Client: The target is a non-heme iron oxygenase ferredoxin subunit from a Chloroflexota bacterium, and the binder is a nanobody.

Target sequence: MGFRAAEAAVAAADAAASGGGSGDDFEEVADSTVVPEGEVIGVDVAGQHVVVGRVDGQVYAIGGICTHQYAELEEGGLDGEIVMCPLHDSGFNIKTGAAVRLPASTPVPTYAVKEENGKIYVGRQPAAQS

Starting nanobody: QVQLVESGGGVVQAGGSLRLSCAASGSISRISPMAWYRQAPGNVRRLVAAINSAGTRTNYEDSVRGRFTISRDNAENTVSLQMNSLKPEDTAIYYCNVKFTGLGTKVFENSWGQGTQVTVSS

Structure prediction before any mutation:
């Protein structure tokens, strides 16, 4: 992918830190310490099942239900950036929500996420998907 | 704190049936799906079947579909696995799994049973 990391990081930081986003859009879900590098957890965000994982020091959040057979994705773990479904080994990119390993072919939504003062916050609304 | 009590394992001839049962008790704020996993010797533990909190959606591993039926009784917080047409390949330790959130937390936690042995002889 041809995205420059610096531009992406500035845009994400502006959206997360600017106060242009409302505090009402985010829920505190966990202490940062409960998501070690390369691990995922399942969290309840406004009644939605969401998976939060840490890759290369950064947290990401996606819909936590496999689109093939509706298994909970935190049970499959991470293989690099790919959250694995425990039932049939479907895989989803944790950064984009894209279905990248069959049999699942429909993406999961992404969620805004931020990490501040040792806490993880997840947006209540899933992000638009491409 | 959640405690799980499993029952129903044992030794059975190929083609036979067993029914596993697992009752969850303790302080539960929100209960998620309940599930059965199994672990055969030398293998990782794998999901066998899961059922959502309302009991309206079920998932099965392909090798058990049509032979195993998962069900739950929400009044008793009990999940069961009816296992029919058993094969030697079904021999494993079967584990009950419940996911839940406690009071004041949003992180789903797992509670696991101690496991119950199912042995299918040919």
């Amino acid at each position: 992918m041809g995205f420059r990391a610096a531009e992406a990081a500035v845009a994400a930081a502006d959206a997360a830190a600017s106060g242009g986003g409302s505090g009402d859009d985010f829920e505190e879900v966990a202490d940062s310490t409960v998501v070690p590098e390369g691990e995922v957890i399942g969290v309840d965000v406004a009644g939605q099942h969401v998976v939060v994982g840490r890759v290369d020091g950064q947290v990401y959040a996606i819909g936590g239900i496999c689109t093939h057979q509706y298994a909970e994705l935190e049970e499959g773990g991470l293989d690099g950036e790919i959250v694995m479904c425990p039932l049939h080994d479907s895989g989803f990119n944790i950064k984009t929500g894209a279905a990248v390993r069959l049999p699942a072919s429909t993406p999961v939504p992404t969620y805004a996420v931020k990490e501040e003062n040792g806490k993880i916050y997840v947006g209540r609304q899933p992000a638009a998907q491409s | 704190q959640v405690q799980l009590v499993e029952s129903g394992g044992g030794v059975v001839q190929a083609g036979g049936s067993l029914r596993l049962s697992c009752a969850a008790s303790g302080s539960i704020s929100r209960i998620s799906p309940m599930a059965w996993y199994r672990q055969a010797p030398g293998n990782v533990r794998r999901l066998v079947a899961a059922i959502n909190s309302a009991g309206t959606r079920t998932n099965y591993e392909d090798s058990v579909r049509g032979r195993f039926t998962i069900s739950r009784d929400n009044a008793e917080n009990t999940v069961s696995l009816q296992m029919n047409s058993l094969k030697p390949e079904d021999t494993a330790i079967y584990y009950c799994n419940v996911k839940f959130t406690g009071l004041g937390t949003k992180v789903f936690e797992n509670s696991w049973g101690q496991g119950t042995q199912v042995t299918v002889s040919s």

How does it sit?

Consultant: Every structure and outcome here is a computational prediction, not an assay result. With each chain numbered sequentially, the nanobody's CDR3 runs along the target's I41–D44 strand and also reaches its acidic E72, E74 and E75. CDR1 meets target D44 and E72, CDR2 lies against the target loop carrying Q69 and Y70, and framework residues touch target L87 and H88.

Client: Take N59->Y with K99->A. N59, in CDR2, hydrogen-bonds to the backbone of target Q69, and K99, in CDR3, forms salt bridges with target E72, E74 and E75.

Consultant: This variant is a much poorer predicted binder than the start, and it has no reliable pose. Alanine cannot pair with the glutamates and tyrosine may crowd the loop, but their effects can't be separated.

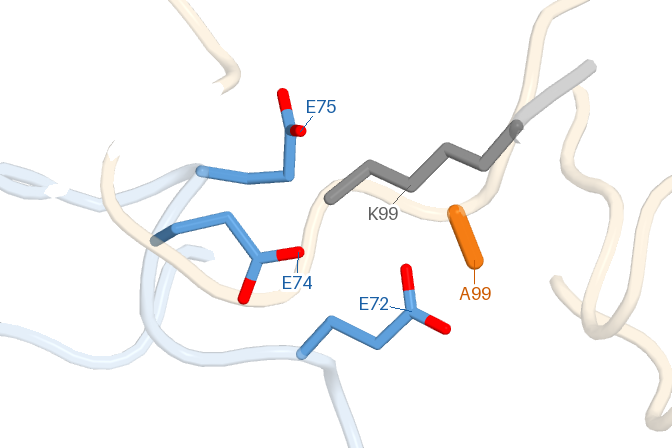
K99->A laid onto the earlier pose near target E72, E74 and E75, with the old side chain gray, the new one orange and target residues blue. Dashes in these pictures mark polar contacts in a single prediction; a bond that most other predictions lack is treated as absent in the text.

Client: What about N110->L? This CDR3 asparagine hydrogen-bonds to target E75.

Consultant: The replacement is predicted to be strongly deleterious, leaving the binder's placement uncertain. Leucine cannot donate that hydrogen bond, and probably sits badly beside a carboxylate.

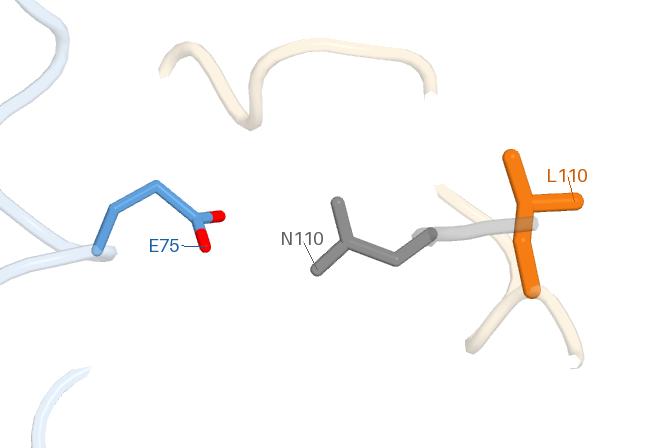
N110->L laid onto the earlier pose beside target E75.

Client: And K106->L with F108->I, both in CDR3? K106 forms a salt bridge with target E27 and rests on V29, while F108 lies against target G42, V43, D44 and H49. Their backbones hydrogen-bond to those of D44 and G42, respectively.

Consultant: The pair makes a far poorer predicted binder, with no dependable pose. Losing the charge, the broad aromatic ring or both may unsettle the strand pairing.

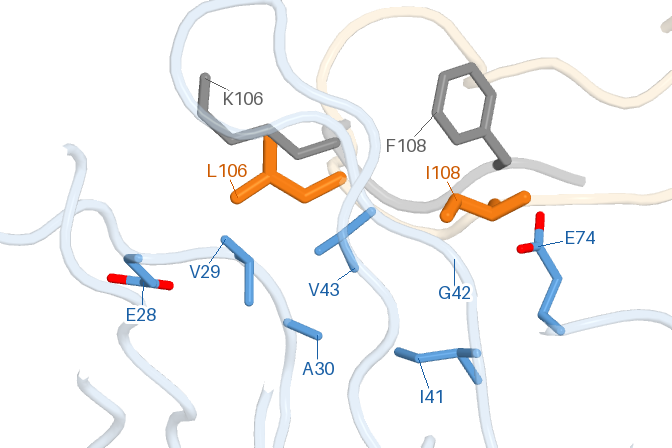
K106->L and F108->I laid onto the earlier pose near target V29, I41, G42 and V43.

Client: How does P33->K fare? The CDR1 proline rests against target E72.

Consultant: It is predicted to be strongly beneficial and becomes the incumbent, the best design so far. Lysine keeps the contact with E72 and adds a salt bridge to it. A positive charge plausibly suits this acidic patch.

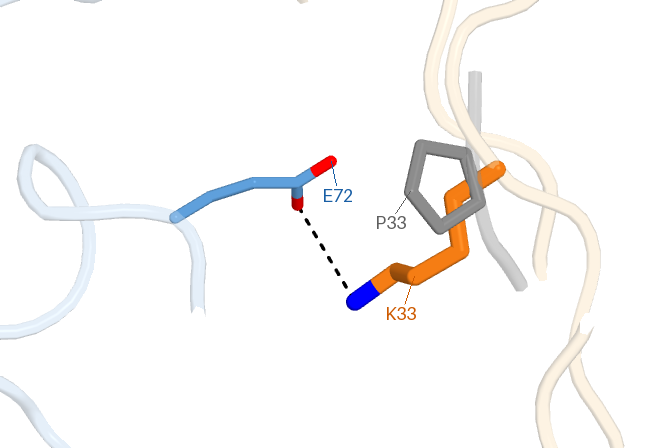
P33->K beside target E72.

Client: Suppose the incumbent takes K106->L with F108->N. K106 still pairs with target E27, and F108 covers the target's G42–D44 stretch and H49.

Consultant: That is a much poorer predicted binder, and no convincing pose emerges. Small, polar asparagine is unlikely to replace the ring's packing. However, both variants at 108 include K106->L, so the lysine's loss could explain both results.

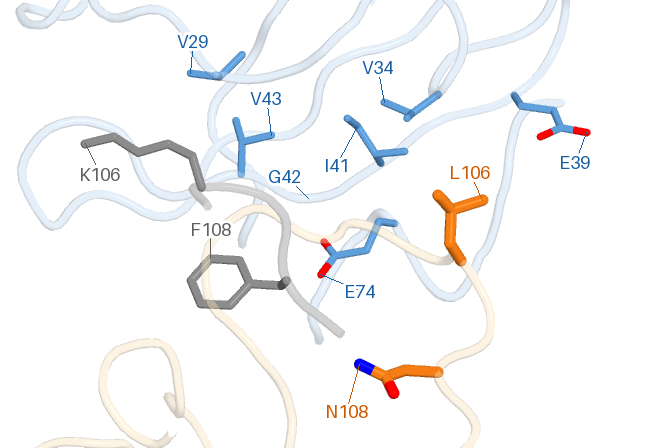
K106->L and F108->N laid onto the earlier pose near target V29, I41, G42 and V43.

Client: What does N59->G do? In the incumbent, N59 only grazes target Q69.

Consultant: The variant is a much better predicted binder and takes over as incumbent. Glycine merely brushes target Q69, Y70 and L87, but the binder's K33 and N52 now pack against Y70, and its L47 against L87. Removing the side chain seems to let the surfaces settle closer together.

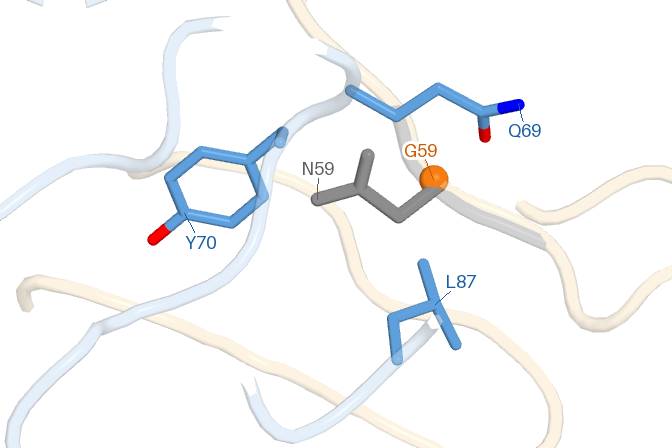
N59->G near target Q69, Y70 and L87, with the old binder laid onto the new pose.

Client: Consider N52->I in CDR2, where the asparagine lies against target Y70.

Consultant: The change is predicted to be highly deleterious. Isoleucine touches target I65 as well as Y70, but the binder's K33 and A50 lose Y70, and its R57 loses a contact with target E7. The branched, nonpolar side chain may displace its neighbours from the ring.

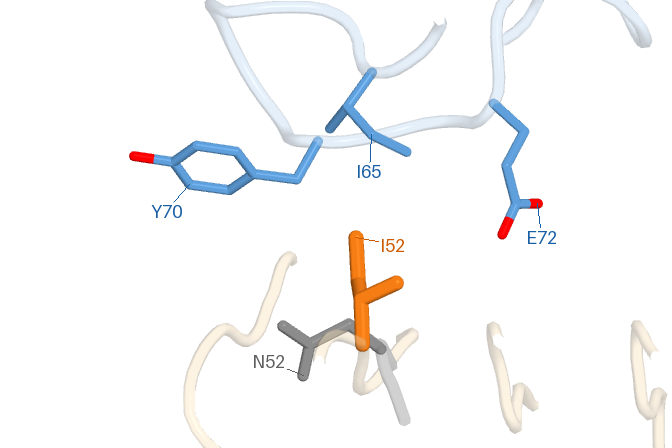
N52->I near target I65, Y70 and E72.

Client: And A50->T with R57->T? Both CDR2 residues contact target Y70, and R57 also forms a salt bridge with target E7.

Consultant: Together they give a poorer predicted binder. Both threonines still touch Y70, but the E7 bridge is gone. The cost could come from losing arginine's reach and charge, or from extra bulk at 50.

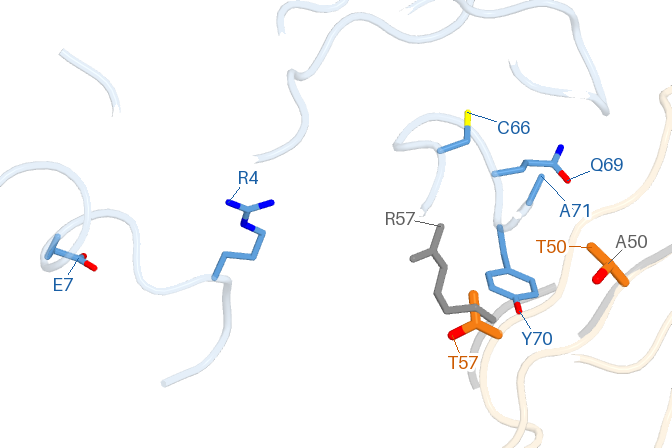
A50->T and R57->T near target E7, C66, Q69 and Y70.

Client: What happens with K99->W, given that the lysine bridges target E72, E74 and E75?

Consultant: Tryptophan is predicted to be deleterious. It packs against E74 and E75 and hydrogen-bonds to E75, as the binder's framework Y37 now does too, while R57 loses target E7. The new contacts apparently fail to make up for the missing positive charge.

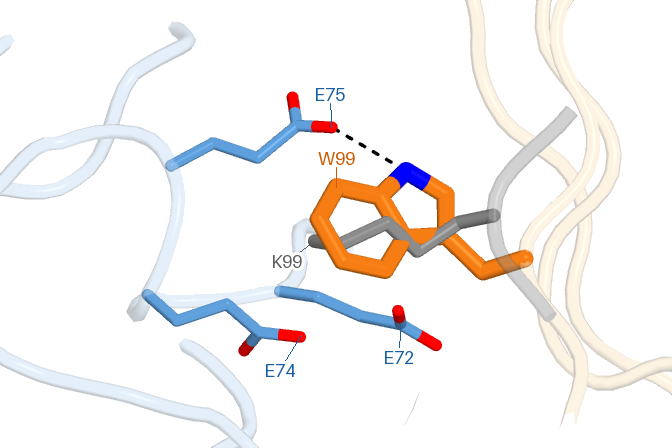
K99->W beside target E72, E74 and E75.

Client: How about G59->F? The glycine lies just within reach of target Q69, Y70 and L87.

Consultant: The result is a far poorer predicted binder. Phenylalanine presses on Q69, while the binder's L47, N52 and R57 lose target L87, Y70 and E7, respectively. The ring probably wedges the surfaces apart.

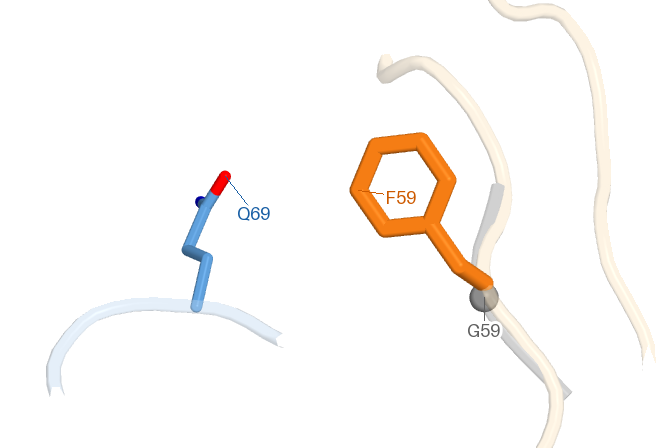
G59->F beside target Q69, with the old binder laid onto the new pose.

Client: Take S32->G with N52->L. S32, in CDR1, skims target Y70 and E72, and N52 rests on Y70.

Consultant: This combination is predicted to be strongly deleterious. G32 has no lasting contact. L52 touches target I65 and Y70, while the binder's K33 and A50 lose Y70 and R57 loses target E7. The resemblance to isoleucine points toward position 52, though the glycine may contribute.

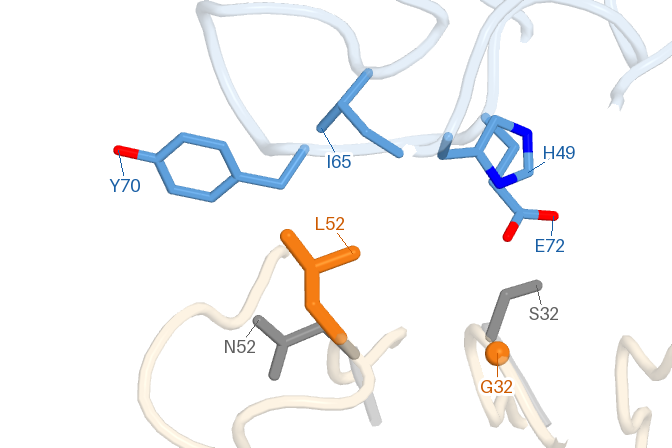
S32->G and N52->L near target H49, I65, Y70 and E72.

Client: What about R30->T? This CDR1 arginine forms a salt bridge with target D44.

Consultant: It is predicted to be neutral, so the incumbent stays. Threonine hardly reaches D44, and the binder's R57 loses target E7. Neither salt bridge seems essential, perhaps because water competes for these charges.

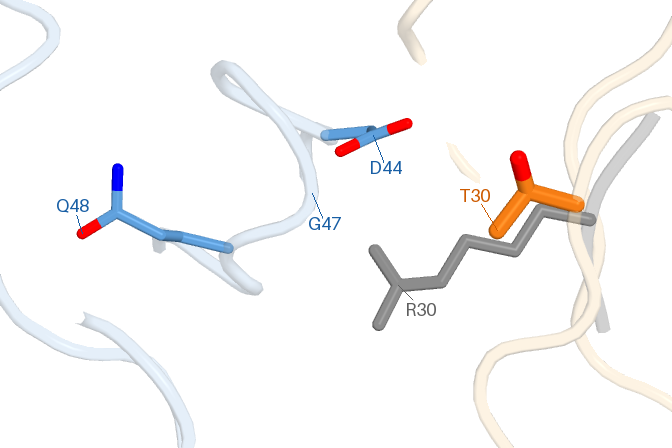
R30->T near target D44, G47 and Q48.

Client: And N52->T with G59->T? N52 contacts target Y70, and G59 sits lightly by target Q69, Y70 and L87.

Consultant: That variant is a much poorer predicted binder. T52 makes no stable contact and T59 only skims Q69. The binder's K99 gains packing against target E75, but K33 and A50 lose Y70 and L47 loses L87. Either threonine could be disturbing the close fit.

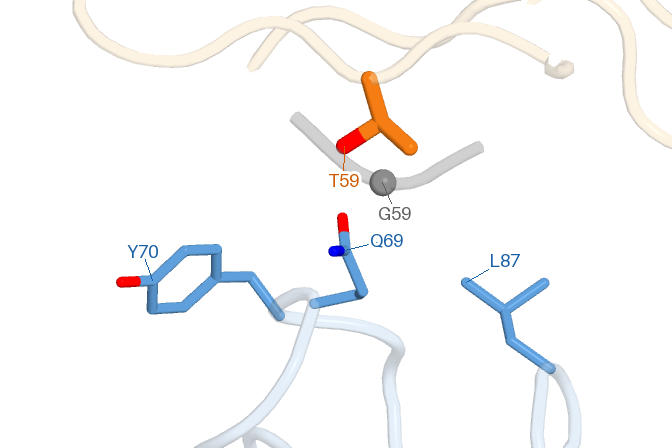
G59->T near target Q69, Y70 and L87.

Client: How do I51->V and K99->R fare together? I51, in CDR2, scarcely meets target Y70, and K99 bridges the three target glutamates.

Consultant: They yield a better predicted binder, and both carry forward in the new incumbent. V51 remains marginal to Y70. R99 forms salt bridges with E72 and E74 and packs against E74 and E75. The binder's Y37 gains a hydrogen bond to E75, while R57 loses target E7. Arginine may combine the needed charge with a broader contact surface, but valine's share is unknown.

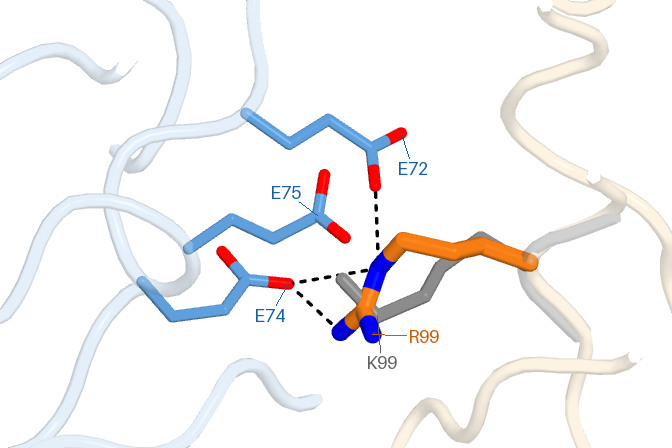
K99->R beside target E72, E74 and E75.

Client: What does T101->I do? The CDR3 threonine makes only glancing contact with target D44.

Consultant: The replacement is predicted to be neutral and is not kept. Isoleucine packs against D44 while the binder's R30 stops doing so, which looks like an even trade.

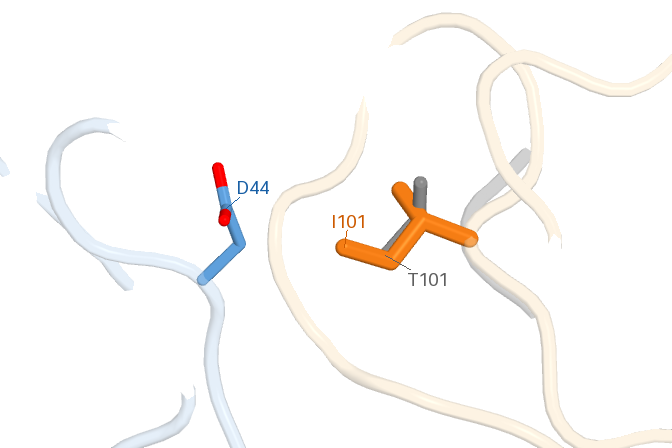
T101->I beside target D44.

Client: Consider S32->N with G59->L. S32 now hydrogen-bonds to target E72, and G59 still brushes target Q69, Y70 and L87.

Consultant: The pair is predicted to be highly deleterious. N32 hydrogen-bonds to target H49 and E72, and L59 contacts L87, but the binder's K33, Y37 and L47 lose target Y70, E75 and L87, respectively. Bulk at 59 is the likelier cause, given the phenylalanine result, although this variant doesn't isolate it.

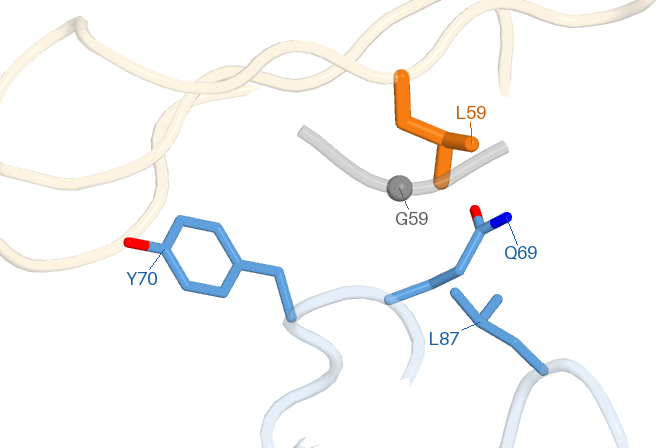
G59->L near target Q69, Y70 and L87.

Client: And K33->P, restoring the starting residue? The lysine now rests on target Y70 and E72 and forms a salt bridge with E75.

Consultant: The reversion is a poorer predicted binder. Proline keeps both packing contacts, and the binder's L47 gains target P86. However, the salt bridge disappears, along with the hydrogen bonds from binder S32 to E72 and Y37 to E75. This again suggests that lysine's charge matters.

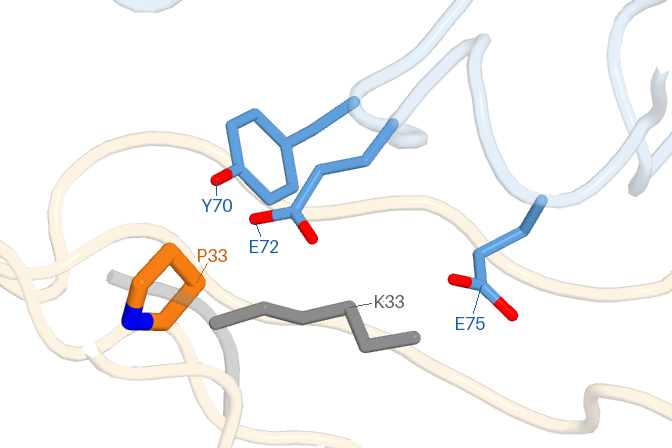
K33->P near target Y70, E72 and E75.

Client: Which design is best overall?

Consultant: The incumbent carrying P33->K, I51->V, N59->G and K99->R. It is a much better predicted binder than the start, and its interface is modelled with confidence.

Final nanobody: QVQLVESGGGVVQAGGSLRLSCAASGSISRISKMAWYRQAPGNVRRLVAAVNSAGTRTGYEDSVRGRFTISRDNAENTVSLQMNSLKPEDTAIYYCNVRFTGLGTKVFENSWGQGTQVTVSS

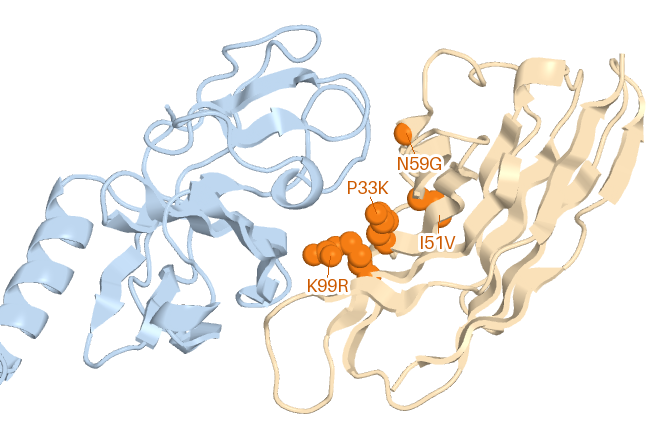
The whole final complex, with the target pale blue, the binder pale orange and side chains that differ from the start as orange spheres.

Client: So what does this target want from a binder?

Consultant: The predictions favor positive side chains facing its E72, E74 and E75: lysine at binder position 33 and arginine or lysine at 99, with S32 and Y37 supplying hydrogen bonds. Around target Y70 and L87 they favor a close fit, with glycine at binder position 59, asparagine at 52, and A50, R57 and L47 packing alongside.

They also favor keeping the binder's charged K106 and aromatic F108 along the target strand, though these are only ever changed together, and polar N110, judging from the starting design. Binder positions 30 and 101 look more tolerant. The things to avoid are bulk at 59, aliphatic replacements at 52 and loss of charge at 33 or 99. A new contact is a poor bargain when it costs the neighbouring residues theirs.